Antibody mutations against Chlorella tubulin-specific chaperone A

The antibody Fv studied here covers a helical surface of tubulin-specific chaperone A from Chlorella, where glutamates and lysines lie among tyrosine, methionine and alanine side chains. All structures and effects on binding described here are computed, not measured.

Target sequence: MSDEDKRSLKVKAGVVKRLRKELDMYAAEVATETAKVQQLRDAGADPHDIKYQENILAESSAMLPDTRQRLEEAFRELQGLVEELGDGLAGSEELVQAEEQIAAVQPLFA

Starting antibody: VH: EVQLQESGPSLVKPSQTLSLTCSVTGDSISAKAVSWIRKFPGNKLEYMGYIDYEGNSSYHPSLKSRISITRDTSKNQHYLQLSSVTTEDTATYYCANRRGTYWGEGTLVTVSA VL: DIVLTQSPATLSVTPGDSVSLSCRASQSVKKYLHWYQQKSHESPRLLIKYVSLLMSGIPSRFSGSGSGTDFTLSINSVETEDFGMYFCQQSNETLGTFGGGTKLEIK

Predicted starting complex, target first:
């Protein structure tokens, strides 16, 4: 029970940590592509080149809502597991890590 | 998860038209916009062209006179046609999403008499 | 047209070595430079976008650096699964071009 509970907590905290990194990655990608679109517009570039870059940005931008939704789901699952197991695993490394992930993500979904 | 799969003949005679299909499953955005890339013997990659979300195609200048990239959105399929092929068109042909994060398995097309 | 020149053409190493692969552009591609890996009989796999942005699922031993015309892909402590071809690609222009590749092989 305790080892299986620690394993479950570690796995779900890992999912949250991974999705946080993915969200940051897509946000950086979108920022770079937004700057490219603005650069082309400011330079008066060919409309076809601007449209091409806008389509690239649109593809990357679509990743943000999907990743954010997956992160919220993983975050809620981790919260629930910490509520269920917290008393029994107080002081464990797995619980500390899970609480750290919850604290890091909480502001995004307050 | 996006999945792409190329299909078509593996052998084409010179002067004929090479016709390939890319079937896309998973993401509706990637089903609308695809790039075609080919890899020659000797490991050279060539970006052949793409079709965008609105159905507009753009092609490598060296291929512009003999390439066509189209799609059928009801089937989530994209089509590459390359006319007047020569042995120099022998390559492995890939379709990929525009971001380059998903690629088909590739299909080897040999142009030989 | 923008030409990307990769060097060396072949790099022979032992697992555990750290390596750097070079990509030089004939004119500035700013930060619009990407890296792909292709193993034998596999499709290309995007490793890094925009010089240094590591893609999801790619091990942290991969990193990229550079700007303008001179770019580097670094692999810290090569693993056996890393052997294969590596290509750079620029997207500063529409219909981006690829470099000629570097083959990473076991010594």
């Amino acid at each position: 029970m305790s080892d299986e509970d620690k394993r479950s907590l570690k796995v779900k905290a890992g999912v949250v940590k991974r999705l946080r990194k993915e969200l940051d990655m897509y946000a950086a990608e979108v920022a770079t592509e937004t700057a490219k679109v603005q650069q082309l517009r400011d330079a008066g570039a060919d409309p076809h080149d601007i449209k091409y870059q806008e389509n690239i940005l649109a593809e990357s931008s679509a990743m943000l809502p999907d990743t954010r939704q997956r992160l919220e789901e993983a975050f809620r699952e981790l919260q629930g597991l910490v509520e269920e197991l917290g008393d029994g695993l107080a002081g464990s490394e797995e619980l500390v890590q899970a609480e750290e992930q919850i604290a890091a993500v909480q502001p995004l979904f307050a | 998860e996006v999945q792409l799969q190329e299909s078509g003949p593996s052998l084409v005679k010179p002067s004929q038209t090479l016709s390939l299909t890319c079937s896309v499953t998973g993401d509706s955005i990637s089903a609308k916009a695809v790039s075609w890339i080919r890899k020659f013997p000797g490991n050279k990659l060539e970006y052949m062209g793409y079709i965008d979300y609105e159905g507009n195609s753009s092609y490598h200048p060296s291929l512009k006179s003999r390439i066509s990239i189209t799609r059928d959105t009801s089937k989530n399929q994209h089509y590459l046609q390359l006319s007047s092929v020569t042995t120099e068109d022998t390559a492995t042909y890939y379709c990929a999403n525009r971001r380059g994060t998903y690629w088909g398995e590739g299909t080897l097309v040999t142009v030989s008499a | 047209d923008i030409v990307l020149t990769q060097s060396p053409a072949t790099l022979s190493v032992t697992p555990g070595d750290s390596v750097s692969l070079s990509c030089r552009a004939s004119q500035s591609v700013k930060k619009y430079l990407h890296w792909y890996q292709q193993k034998s009989h596999e499709s290309p796999r995007l490793l890094i976008k925009y010089v240094s942005l590591l893609m999801s699922g790619i091990p942290s031993r991969f990193s990229g650096s550079g700007s303008g015309t001179d770019f580097t892909l670094s692999i810290n402590s090569v693993e056996t699964e890393d052997f294969g071809m590596y290509f750079c690609q620029q997207s500063n222009e529409t219909l981006g071009t690829f470099g000629g590749g570097t083959k990473l092989e076991i010594k």

Numbering runs sequentially along each chain rather than following an antibody scheme. Residues labelled heavy or light belong to the antibody. Each mutant is made from, and compared with, the parent sequence, the best design up to that point.

Q: What does heavy T101E, in CDR-H3, do?

A: The modelled interface improves greatly. The threonine has no steady partner, whereas the glutamate hydrogen-bonds to target Y26, probably thanks to its longer reach. Contacts shift elsewhere too: heavy R98 gains a hydrogen bond to target N55, and heavy E54 loses its salt bridge to target K51. The mutation joins the parent sequence.

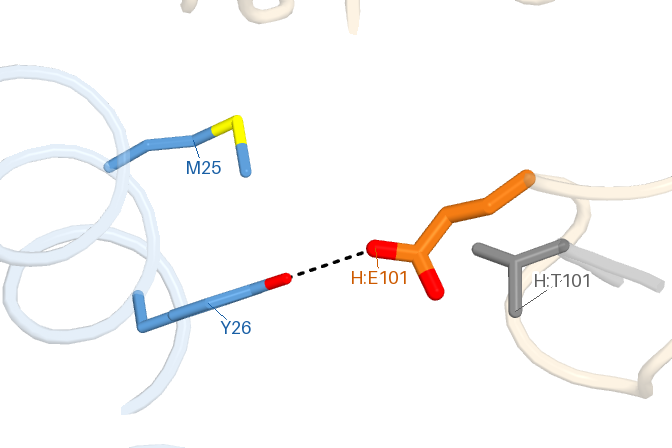
Heavy T101E is shown near target M25 and Y26, with the old side chain gray, the new one orange and target residues blue. Each close-up shows one of several predicted models, with close polar atoms joined by dashes; a bond that most other predictions lack is treated as absent in the text.

Q: What follows from heavy Y53L in CDR-H2 with light Y32L in CDR-L1?

A: The modelled interaction gets much weaker. In the parent sequence, heavy Y53 rests against target N55 and A58, and light Y32 against target K36. The mutant cannot be placed reliably, so neither leucine can be singled out, and both are discarded.

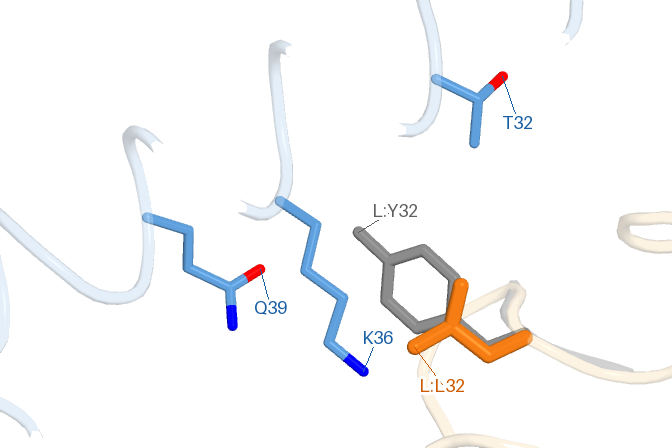
Light Y32L is overlaid on the parent pose beside target T32, K36 and Q39.

Q: How does heavy E101D fare?

A: The modelled interface deteriorates sharply, leaving no dependable pose. Aspartate keeps the charge but is one methylene shorter, which suggests that reaching target Y26 matters more than acidity alone. The glutamate stays.

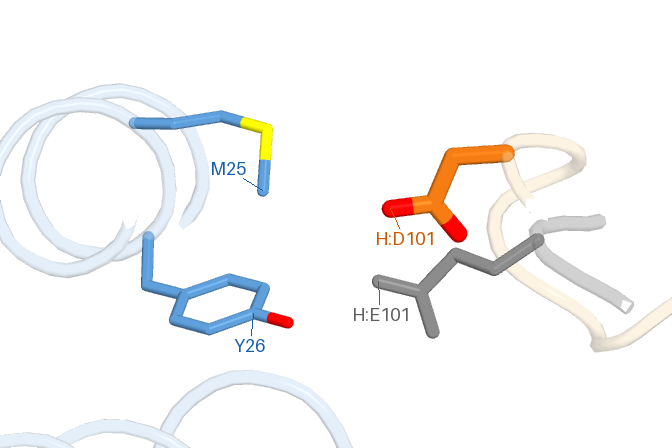
Heavy E101D appears with target M25 and Y26.

Q: What happens with light Y32M, L53M, M55E and N92Y, spread over the light CDRs?

A: A much weaker modelled interaction results, and the set is dropped. Beforehand, light Y32 and N92 contact target K36, light L53 and M55 cover target M25, and light L53 also meets target A28. A charge beside that methionine may be unfavorable, but the mutant's placement is too uncertain to tell.

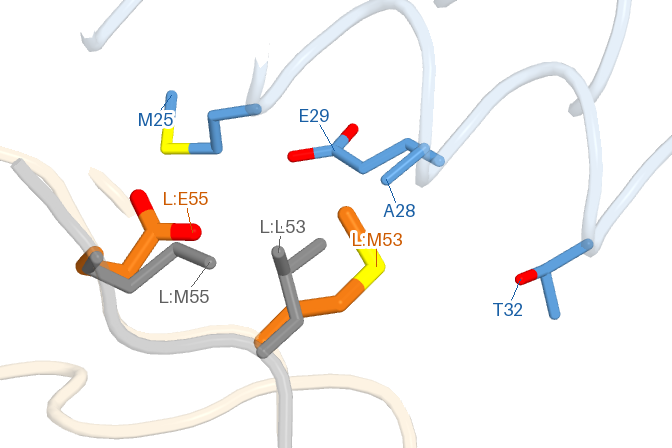
Light L53M and M55E are laid onto the parent pose near target M25, A28, E29 and T32.

Q: What comes of heavy A33S and R99L with light Y50K and S56K?

A: The modelled interface deteriorates severely, and nothing is kept. In the parent sequence, heavy R99 forms a salt bridge with target E29 and a hydrogen bond with target S60, while light Y50 hydrogen-bonds to target E33. Heavy A33 and light S56 only graze the surface, so losing the arginine or tyrosine is the likelier cause, though no reliable pose confirms it.

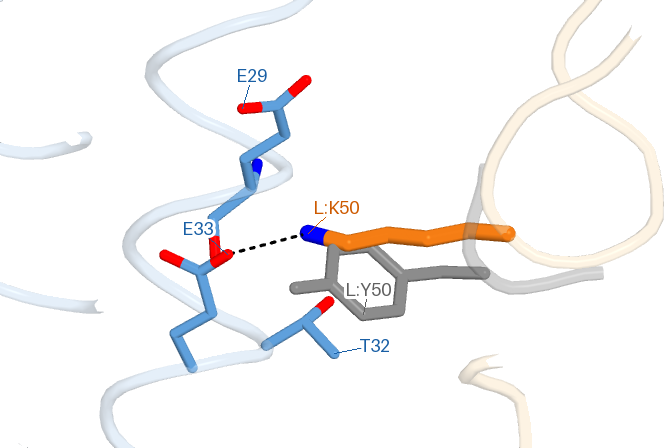
Light Y50K is drawn with target E29, T32 and E33.

Q: What is the effect of light Y50Q and M55Y, both in CDR-L2?

A: The modelled interaction gets far weaker, so the parent sequence stands. The glutamine still lies against target E29 and T32, but hydrogen-bonds to that threonine instead of target E33. The new tyrosine keeps contact with target M25. Losing the ring at light 50 may be costly, although heavy Y53 also loses its packing.

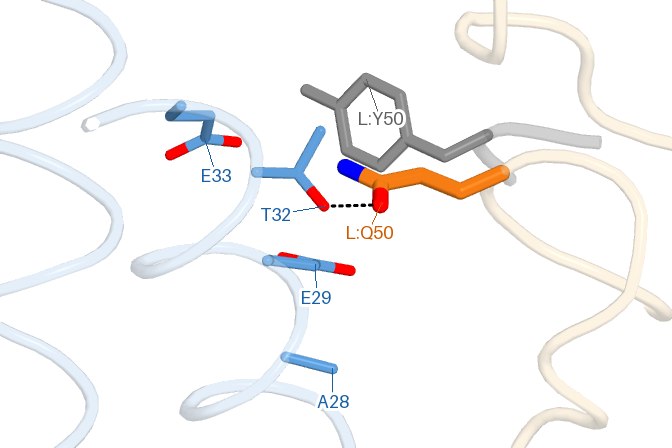
Light Y50Q is shown alongside target A28, E29, T32 and E33.

Q: How does the mutant with heavy I29S, Y50D and R98Y plus light L54Y compare?

A: Its modelled interface deteriorates greatly, and it is set aside. The mutations remove heavy I29 from target M63 and D66, heavy Y50 from target Y52, and the salt bridge from heavy R98 to target E59. Light L54 makes only marginal contact. Without a trustworthy pose, these losses cannot be weighed separately.

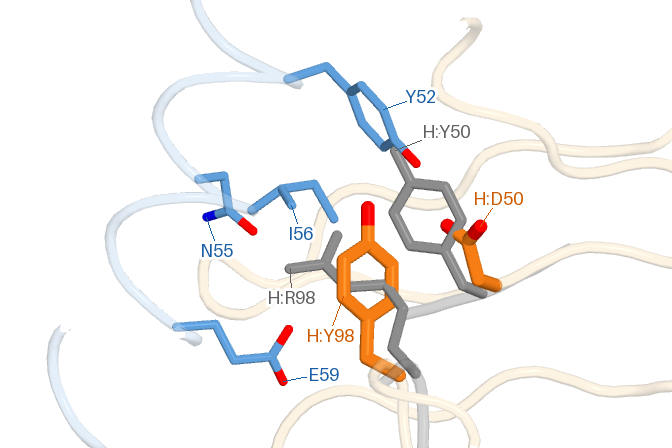
Heavy R98Y and Y50D are superimposed on the parent pose near target Y52, N55, I56 and E59.

Q: What do heavy Y53R and light V51A do together?

A: The modelled interaction gets stronger, and both enter the parent sequence. Where the tyrosine lay against target N55 and A58, the arginine hydrogen-bonds to the backbone of target A58 and leans on target E59. A positive side chain plausibly suits this acidic spot. Light 51 has no steady contact either way, though an indirect contribution remains possible.

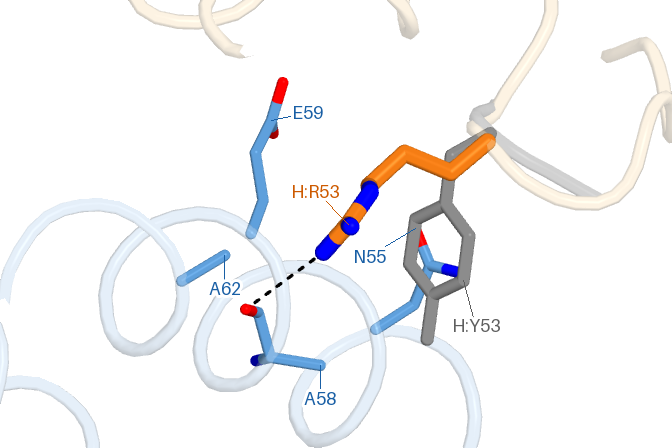
Heavy Y53R appears among target N55, A58, E59 and A62.

Q: What results from heavy N56I and R98L with light S91D and E93K?

A: The modelled interface improves, and the whole set is carried forward. Heavy I56 finds new contact with target K51. Heavy L98 trades the arginine's polar bonds for packing against target N55, I56 and E59, while heavy R53 takes over the salt bridge to that glutamate. In CDR-L3, light D91 replaces a glancing contact with hydrogen bonds to target Y52 and, through its backbone, target K36. Light K93 merely brushes target D49. The credit belongs to the group.

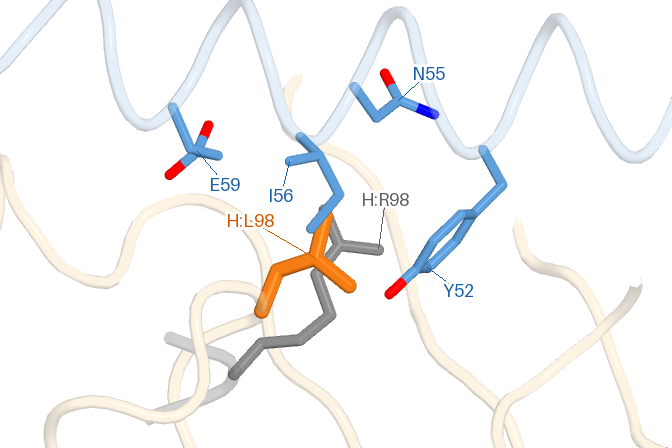
Heavy R98L is shown with target Y52, N55, I56 and E59.

Q: How do heavy Y50I, D52S, L98P and E101K fare?

A: The modelled interaction gets weaker, and none is retained. The lysine loses the hydrogen bond to target Y26, the isoleucine only skims target Y52 and N55, and the proline gives up target N55 and I56. The serine still meets target N55. Given the earlier results at heavy 101, the lysine probably contributes.

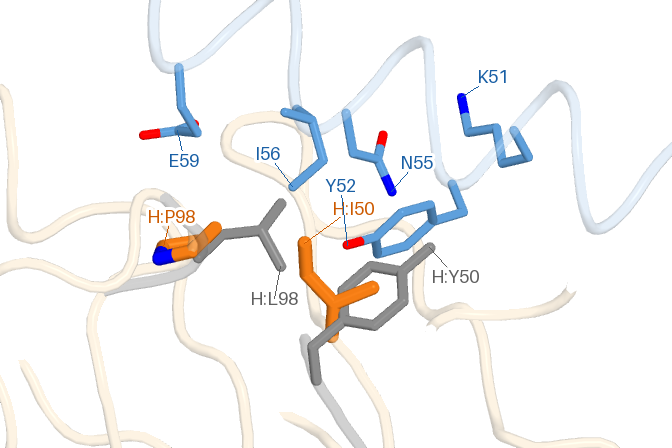
Heavy L98P and Y50I are drawn beside target K51, Y52, N55, I56 and E59.

Q: What happens with heavy I56K and light L53G?

A: The modelled interface is essentially unchanged, and the parent sequence stays. Heavy 56 loses contact with target K51 and light 53 with target A28, which suggests that neither contact carries much weight.

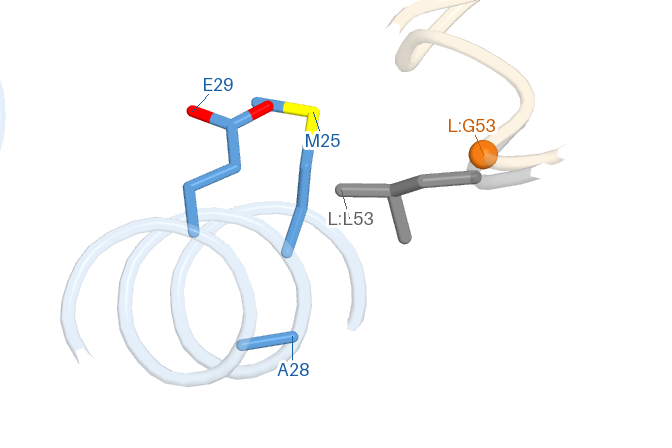
Light L53G is pictured near target M25, A28 and E29.

Q: What follows from heavy A33K with light K31Y, Y50H and K93N?

A: The modelled interaction gets much weaker, and the mutant is discarded. Heavy K33 gains a salt bridge to target E59, but light H50 lacks the tyrosine's hydrogen bond to target E33, light Y31 leaves target T32, and light N93 has no steady partner. Heavy CDR-H1 also loses packing on target M63 and D66. The losses apparently outweigh the gains.

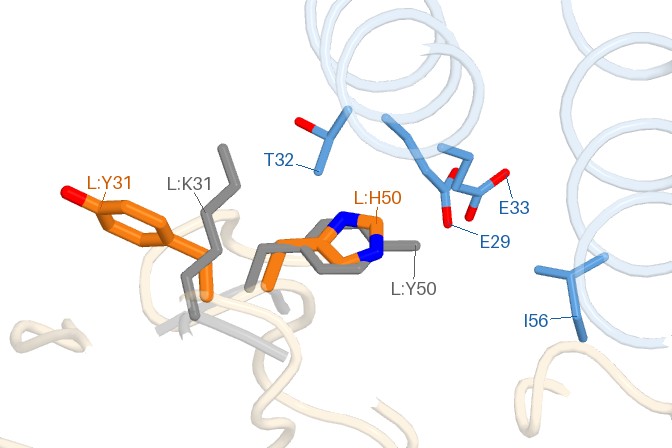
Light Y50H and K31Y appear with target E29, T32, E33 and I56.

Q: What comes of heavy R53Y and I56H with light M55E and T94Q?

A: The modelled interface deteriorates markedly, so these are dropped. Heavy 53 exchanges its salt bridge to target E59 for a hydrogen bond, heavy H56 leaves target K51, and light Q94 keeps the backbone bond to target D49. Light E55 sits close to target E29, where repulsion is a plausible cost. Heavy CDR-H1 again loses packing.

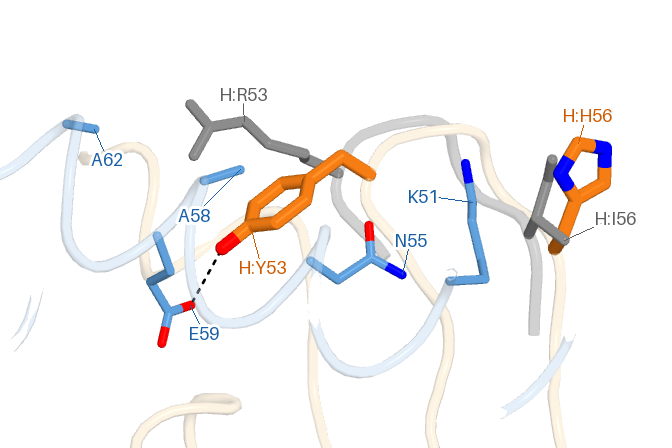
Heavy R53Y and I56H are shown by target K51, N55, A58, E59 and A62.

Q: What is the effect of heavy S58H with light Y32Q?

A: The modelled interaction holds about steady, and neither is adopted. The histidine comes just within reach of target K51 and N55. The glutamine preserves packing on target K36 and adds a hydrogen bond to target Q53, so a ring seems dispensable at light 32.

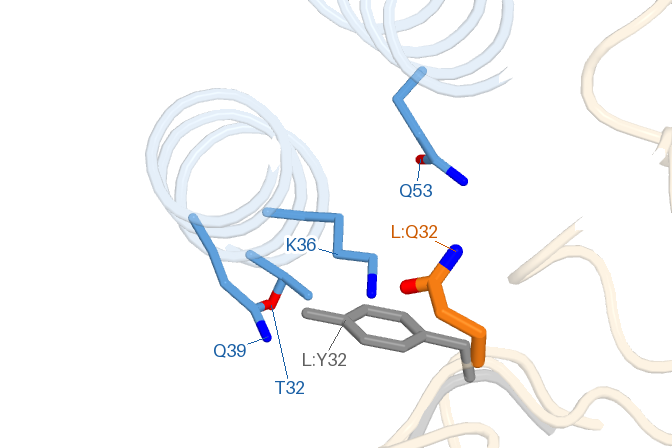
Light Y32Q is drawn with target T32, K36, Q39 and Q53.

Q: How does heavy A33Y with light D91E compare?

A: There is little change in the modelled interface, and the parent sequence remains. Light E91 reproduces the aspartate's contacts. Heavy Y33 adds packing on target N55, perhaps offset by heavy R53 losing its salt bridge to target E59.

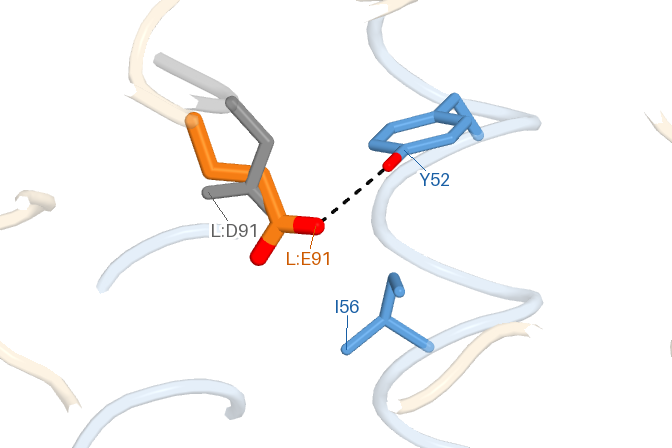
Light D91E is shown beside target Y52 and I56.

The best design carries heavy Y53R, N56I, R98L and T101E with light V51A, S91D and E93K. Its modelled interaction is far stronger than that of the starting antibody, and its interface is predicted with confidence.

Final antibody: VH: EVQLQESGPSLVKPSQTLSLTCSVTGDSISAKAVSWIRKFPGNKLEYMGYIDREGISSYHPSLKSRISITRDTSKNQHYLQLSSVTTEDTATYYCANLRGEYWGEGTLVTVSA VL: DIVLTQSPATLSVTPGDSVSLSCRASQSVKKYLHWYQQKSHESPRLLIKYASLLMSGIPSRFSGSGSGTDFTLSINSVETEDFGMYFCQQDNKTLGTFGGGTKLEIK

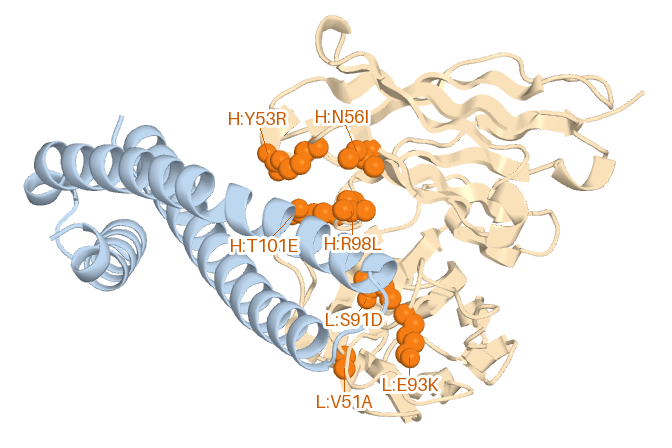
The whole final complex shows the target in pale blue and the antibody in pale orange, with side chains that differ from the start as orange spheres.

The predictions most clearly favor glutamate at heavy 101, long enough to reach target Y26. The remaining evidence comes from combined mutations. It favors meeting target E29, E33 and E59 with positive or hydrogen-bonding side chains: arginine at heavy 53 and 99 and tyrosine at light 50, alongside the unmutated light K49. Packing comes from heavy I29, Y50 and L98 and light M55, while either acidic residue at light 91 can bond to target Y52. Heavy 56 and light 32 and 53 appear to allow some variation. The predictions argue against shortening heavy 101 or reversing its charge, replacing light Y50, placing an acid at light 55 near target E29, or loosening the hold of heavy CDR-H1 on both target M63 and D66.